Nanobody design against a Rhodothermales TonB C-terminal domain-containing protein

The target was a TonB C-terminal domain-containing protein from Rhodothermales, possibly a single domain of it, with this sequence: MRPVLLALLFVPIVAAQTPSDPPPQADVEDDFWCYHEVQPDLVGGLAALQAAVAYPEDARAEGVEGQVIVQFLVEPDGSITEASVLRSPDERLSAAALHAVRQMTFTPGEQRGRPVVVRFAVPVTFRL

The starting nanobody, numbered sequentially rather than by an antibody scheme, was: EVQLVESGGGLVQAGGSLRLSCVASGITPSKFTYAWYRQPPGNERDWVATISPKKPNYADSVKGRFTVSRDNAKNTLYLQMNSLEPEDTATYYCWDVIRRIWGQGTLVTVSS

Modelled complex:
């Protein structure tokens, strides 16, 4: 069930009113899409990601820390495509995070019992 | 139906080596992406290694000591375990990443 709550043109009016639930008004064509049954999951979890991360030596020497957010597509076979950085404190950390993420494997997302492409993002944390 | 059968476990002294095998039966859709996990007595399963068409990945605790490989003609995956330590004692499982299917497990006991 895919409801439509409001038109965007009315945003100022509604901002004061309604908490809450997902909206009930749908338009029709999209009512059959509820949600994924199974989400992608990183094989080996945080341990696998940490094992693949190489802290850039010059960034470490300068005390550069922070979190890089990497987005990508998880393909039906568990591989990753279209990896890019959404947010990063430092270009060297970005390069290291991309390299680590490209080595990862995910379980695929599923919908109606079939693997599907899913957009996903992970944080890669660099801390001294 | 796809099944995974591990073998090669047993009792070995610290410093020794073992090679585990995982035979996959049935039709595999395309990729040879599998993982090895282990479950120490009384603990949860821990990730050990992932084997994919490109590059294997290992947990830090086993890097340099464990190696994964495959024989496509036999549809078999291997985990070569060298320089075994008592902390490596566990039931070892292989896992089909795409189908989320676990094997039965093979027990490895490393004694001092």

Every structure and effect reported here was computed, and none was measured.

The first candidate changed the binder's threonine 33 to phenylalanine and arginine 100 to leucine, and its predicted affinity was far lower than the starting design's. In CDR1, Thr33 had packed against target Thr105. In CDR3, Arg100 had formed a salt bridge with target Glu110 and hydrogen bonds to Thr107 and the Pro108 backbone. The candidate could not be placed reliably on the target. Leucine can make none of those polar contacts, though the bulky phenylalanine may also have contributed. The starting design remained the baseline.

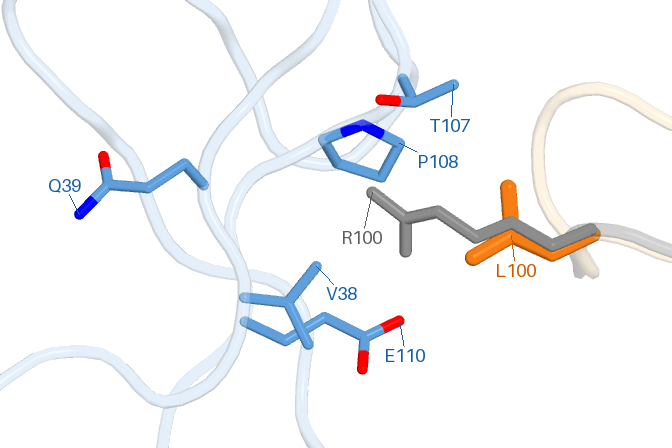
Arginine 100 to leucine, overlaid on the baseline pose near target Thr107, Pro108 and Glu110, with the old side chain gray, the new one orange and target residues blue. Throughout, dashed lines are the polar contacts of just the one model drawn; only those that persist from model to model count as bonds in the text.

Changing valine 97 to tyrosine and isoleucine 98 to phenylalanine was predicted to be very harmful. Binder Val97 had rested against target Val43 and Thr107, and its CDR3 neighbor Ile98 against Asp77 and Pro108. No dependable complex emerged, perhaps because two aromatic rings could not fit where compact, branched side chains had sat.

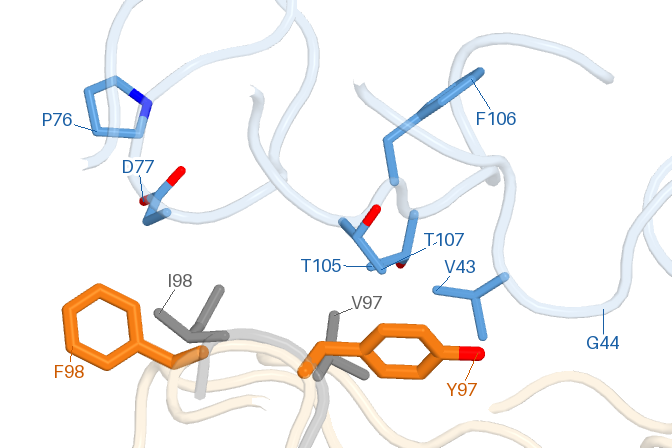
Valine 97 to tyrosine and isoleucine 98 to phenylalanine, overlaid on the baseline pose near target Val43, Asp77 and Thr107.

Lysine 31 to tyrosine, with isoleucine 98 to asparagine, was predicted to diminish binding sharply. Binder Lys31, in CDR1, had no lasting contact with the target, so the clearer suspect was the polar amide replacing Ile98's hydrocarbon beside target Pro108. The binding mode became uncertain, and the two effects could not be separated.

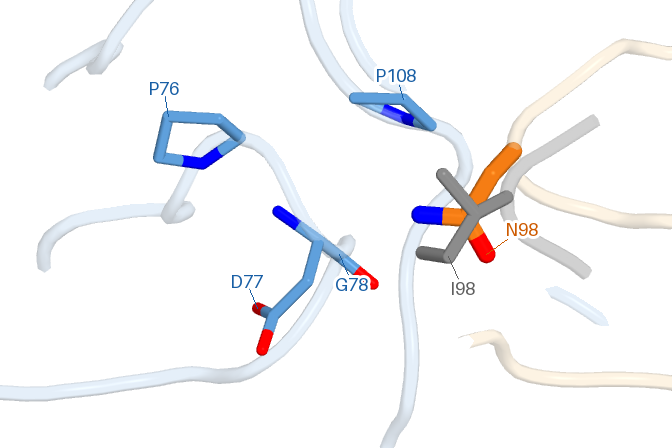
Isoleucine 98 to asparagine, near target Pro76, Asp77 and Pro108.

The next candidate paired tyrosine 58 to arginine with isoleucine 98 to asparagine, and predicted affinity was lower. Binder Tyr58, in CDR2, had only grazed target Ala51. The placement was again unreliable. Two losses sharing Asn98 suggested that it suited the site poorly, although each included another edit.

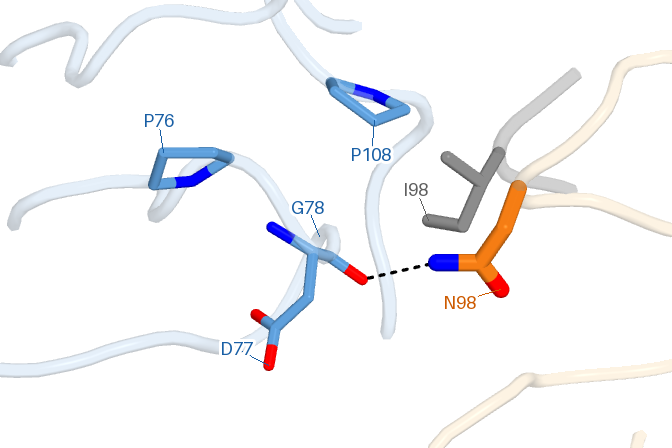
Isoleucine 98 to asparagine, beside target Asp77, Gly78 and Pro108.

Arginine 100 to lysine, on its own, was predicted to boost binding. Binder Lys100 kept the salt bridge with target Glu110 and packed against Thr107, giving up arginine's hydrogen bonds to Thr107 and the Pro108 backbone. Taken with the leucine candidate, this suggested that the positive charge mattered more than those bonds. The slimmer lysine may have fitted more easily, but the contacts did not settle why it did better. This candidate became the baseline.

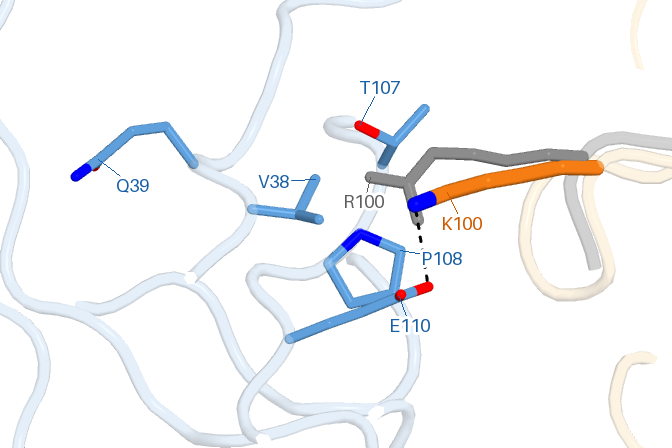
Arginine 100 to lysine, near target Thr107, Pro108 and Glu110.

Predicted affinity was much lower after threonine 50 to valine and serine 52 to threonine. Both binder residues, in CDR2, had lightly touched target Thr105, and Thr50 also reached Val43. These modest edits removed a hydroxyl at one position and added a methyl at the other, yet left no trustworthy pose. The faint original contacts did not explain so large a loss.

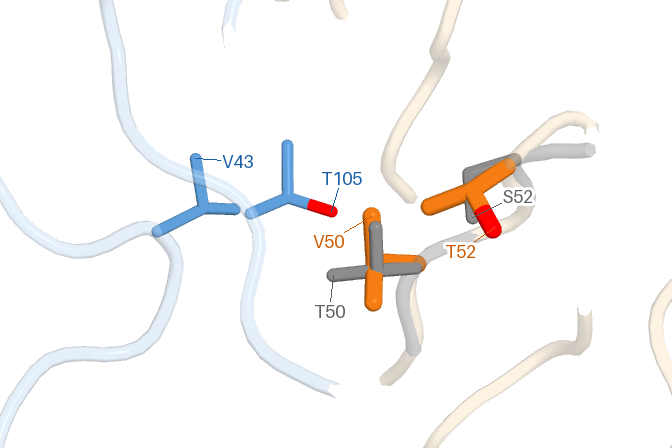
Threonine 50 to valine and serine 52 to threonine, overlaid on the baseline pose near target Val43 and Thr105.

Together, proline 53 to leucine and isoleucine 98 to arginine were predicted to be strongly harmful. Binder Pro53, in CDR2, had made no consistent contact. Arginine at 98 might have paired with target Asp77, but no convincing complex formed. A long, charged side chain was plausibly a poor substitute for isoleucine's close packing there.

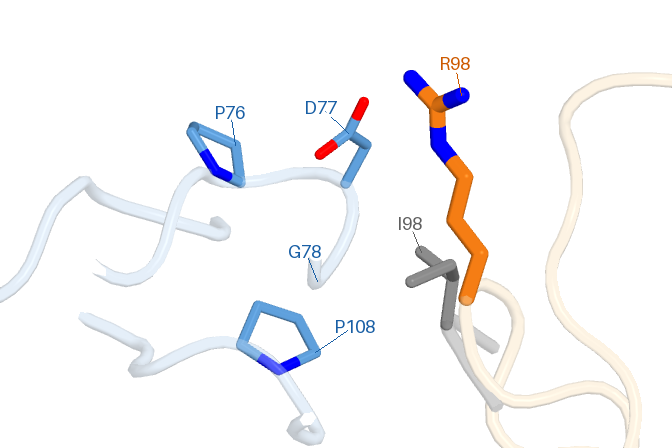
Isoleucine 98 to arginine, overlaid on the baseline pose near target Asp77 and Pro108.

The single edit threonine 50 to methionine was predicted to diminish binding greatly. Where binder Thr50 had skimmed target Val43 and Thr105, the longer methionine left the nanobody without a well-defined position. The site appeared to favor a small, polar side chain, a reading that also fitted the valine candidate. Light contact did not necessarily mean spare room.

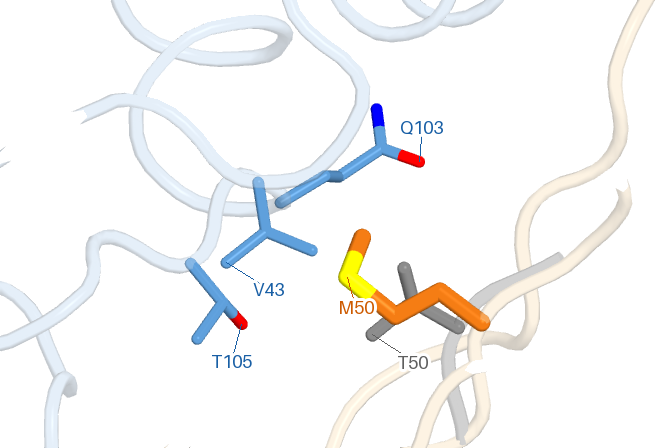
Threonine 50 to methionine, near target Val43, Gln103 and Thr105.

With asparagine 57 to phenylalanine and valine 97 to lysine, predicted affinity was far lower. Binder Asn57, in CDR2, had brushed target Ala48, Ala51 and Met104, while Val97 had packed on Val43 and Thr107. The modelled arrangement was too uncertain to show new contacts. A charge against hydrophobic Val43, a large ring in place of the small amide, or both could have been responsible.

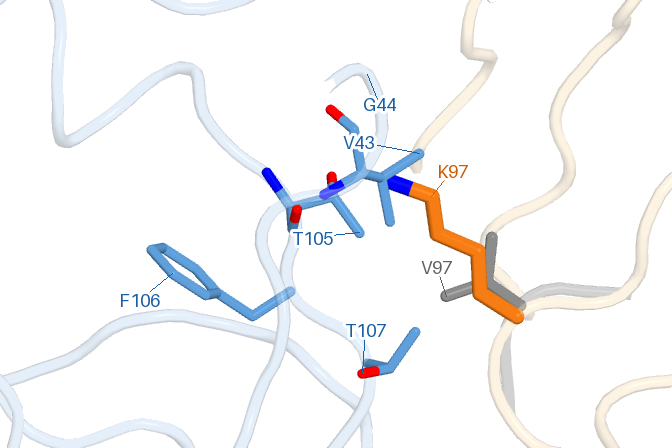
Valine 97 to lysine, overlaid on the baseline pose near target Val43 and Thr107.

Another candidate combined asparagine 57 to tyrosine with isoleucine 98 to glycine, and was predicted to be very harmful. It too lacked a reliable placement. Glycine left no side chain to meet target Asp77 and Pro108 and probably loosened CDR3, while tyrosine again brought a ring close to the target's Ala48 and Ala51.

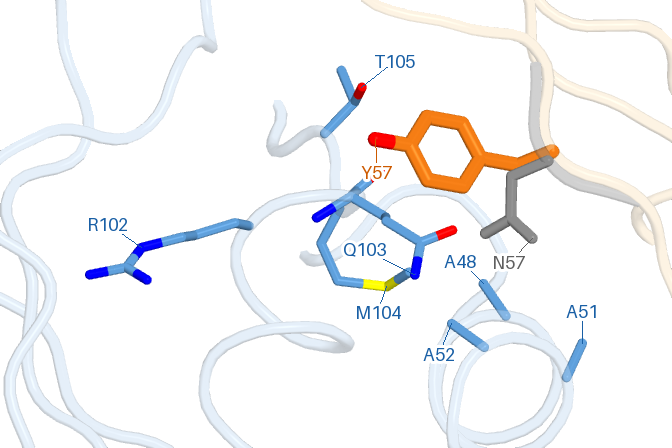
Asparagine 57 to tyrosine, overlaid on the baseline pose near target Ala48, Ala51 and Met104.

Alanine 35 to phenylalanine, made alone, was predicted to diminish binding severely. Binder Ala35, at the end of CDR1, had just reached target Val43. A ring might have extended that hydrophobic contact, but no credible pose was found. There was probably too little space for it.

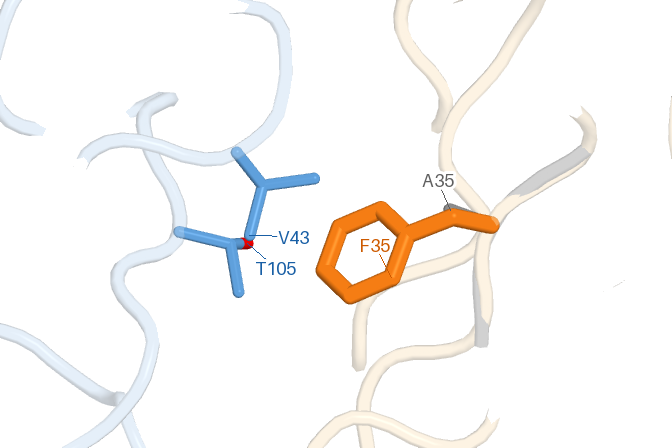
Alanine 35 to phenylalanine, overlaid on the baseline pose near target Val43 and Thr105.

Asparagine 57 to serine and valine 97 to alanine gave a lower predicted affinity. Binder Ser57 lost the light contacts with target Ala48, Ala51 and Met104, and Ala97 only grazed Val43, Thr107 and Pro108. Binder Thr50 now packed against Val43, which apparently did not compensate. With both larger and smaller replacements in losing candidates, asparagine and valine seemed well sized for their sites, though neither was edited alone.

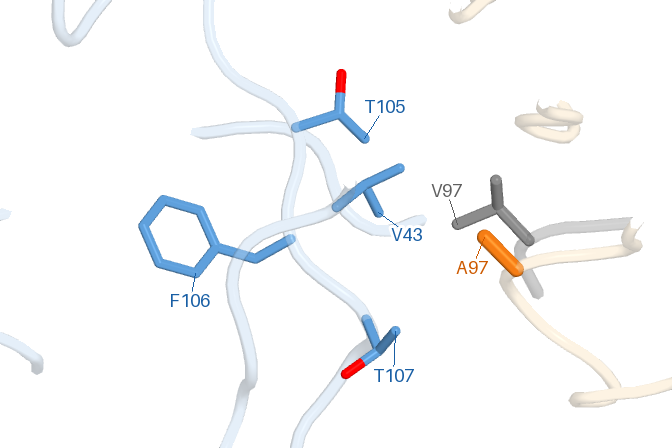
Valine 97 to alanine, near target Val43 and Thr107.

Threonine 50 to aspartate, alongside lysine 55 to leucine, was predicted to be highly harmful. Binder Lys55, in CDR2, had not engaged the target steadily, whereas Thr50 lay beside target Val43 and Thr105. The complex could not be modelled with confidence. Burying a carboxylate there would likely be costly, suggesting that position 50 needed to be uncharged as well as small and polar.

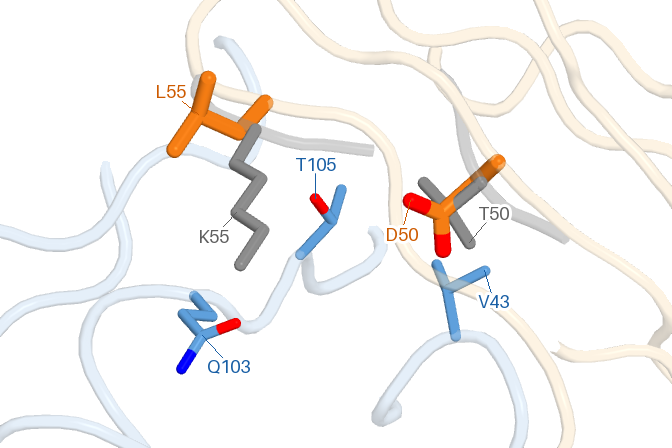
Threonine 50 to aspartate and lysine 55 to leucine, overlaid on the baseline pose near target Val43, Gln103 and Thr105.

Lysine 55 to asparagine with isoleucine 98 to valine was predicted to be helpful. Binder Asn55, like the lysine, made no steady contact. Val98 still packed on target Asp77, though no longer on Pro108, and the binder's framework Lys63 gained packing against target Ala51. Unlike the other replacements at 98, valine preserved isoleucine's branched, hydrophobic character, which may explain why it was tolerated. The gain could not be assigned to either edit, and both joined Lys100 in the baseline.

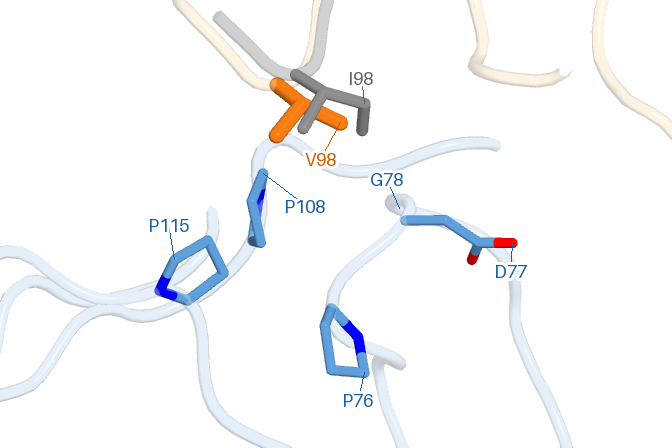
Isoleucine 98 to valine, near target Pro76, Asp77 and Pro108.

Predicted affinity was higher with threonine 33 to serine and proline 53 to leucine. Binder Ser33 traded threonine's packing on target Thr105 for light contact with Thr105 and Asp77, and Leu53 now brushed Asp77 too. Such faint contacts did not account for the gain. Leu53's presence here did suggest that its earlier pairing had suffered mainly from Arg98. Both edits were carried forward.

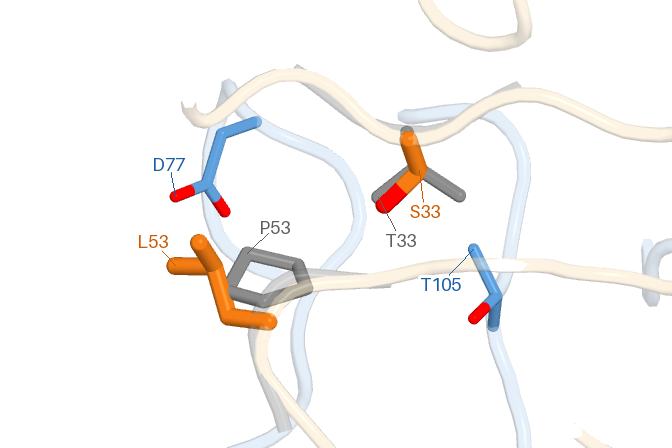
Threonine 33 to serine and proline 53 to leucine, near target Asp77 and Thr105.

Proline 29 to isoleucine in CDR1 and proline 56 to threonine in CDR2 were together predicted to boost binding. Neither binder position held a steady target contact before or after, so direct interactions offered no explanation. Removing two rigid prolines may have let the loops settle more favorably. Both edits were kept.

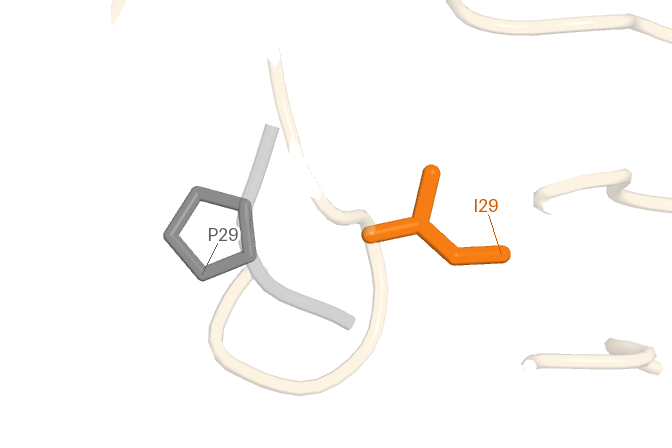
Proline 29 to isoleucine, with the old binder overlaid on the new pose and no target residue close enough to draw.

That candidate was the best overall, with a confidently modelled interface and a predicted affinity far above the start's. It carried Ile29, Ser33, Leu53, Asn55, Thr56, Val98 and Lys100, and its sequence was: EVQLVESGGGLVQAGGSLRLSCVASGITISKFSYAWYRQPPGNERDWVATISLKNTNYADSVKGRFTVSRDNAKNTLYLQMNSLEPEDTATYYCWDVVRKIWGQGTLVTVSS

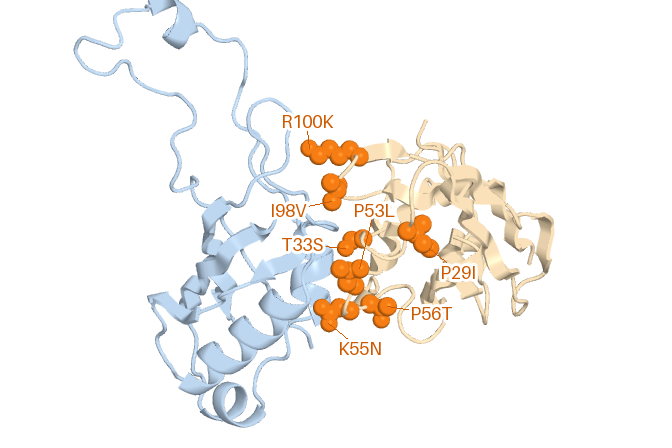
The whole final complex, with the target pale blue, the binder pale orange and side chains that differ from the start as orange spheres.

For this target, the predictions favored a close-fitting CDR3. Binder Trp95 and Val97 covered target Val43 and Thr107, and a branched hydrophobic residue at 98 lay against Asp77 and, in the final model, Pro108. A positive charge at 100 paired with target Glu110, with lysine preferred over arginine. In CDR2, the small, neutral Thr50 packed on target Thr105, and the amide of Asn57 hydrogen-bonded to the backbone of target Gln103.

The binder's framework also carried the interface, although those positions were never edited. Trp47 lay across target Gly44, Ala47 and Ala48. Asp60 packed on target Ala51 and formed a salt bridge with Arg2, while Lys63 hydrogen-bonded to the Ala51 backbone despite sitting near the like charge of Arg2.

The predictions argued most directly against bulk at binder positions 35 and 50. Paired edits also counted, less firmly, against rings at 33, 57, 97 and 98, charges at 50, 97 and 98, shrinking 57 or 97, asparagine or glycine at 98, and losing the charge at 100. What they favored was conservative editing of the contact residues, with freer changes at the surrounding loop positions.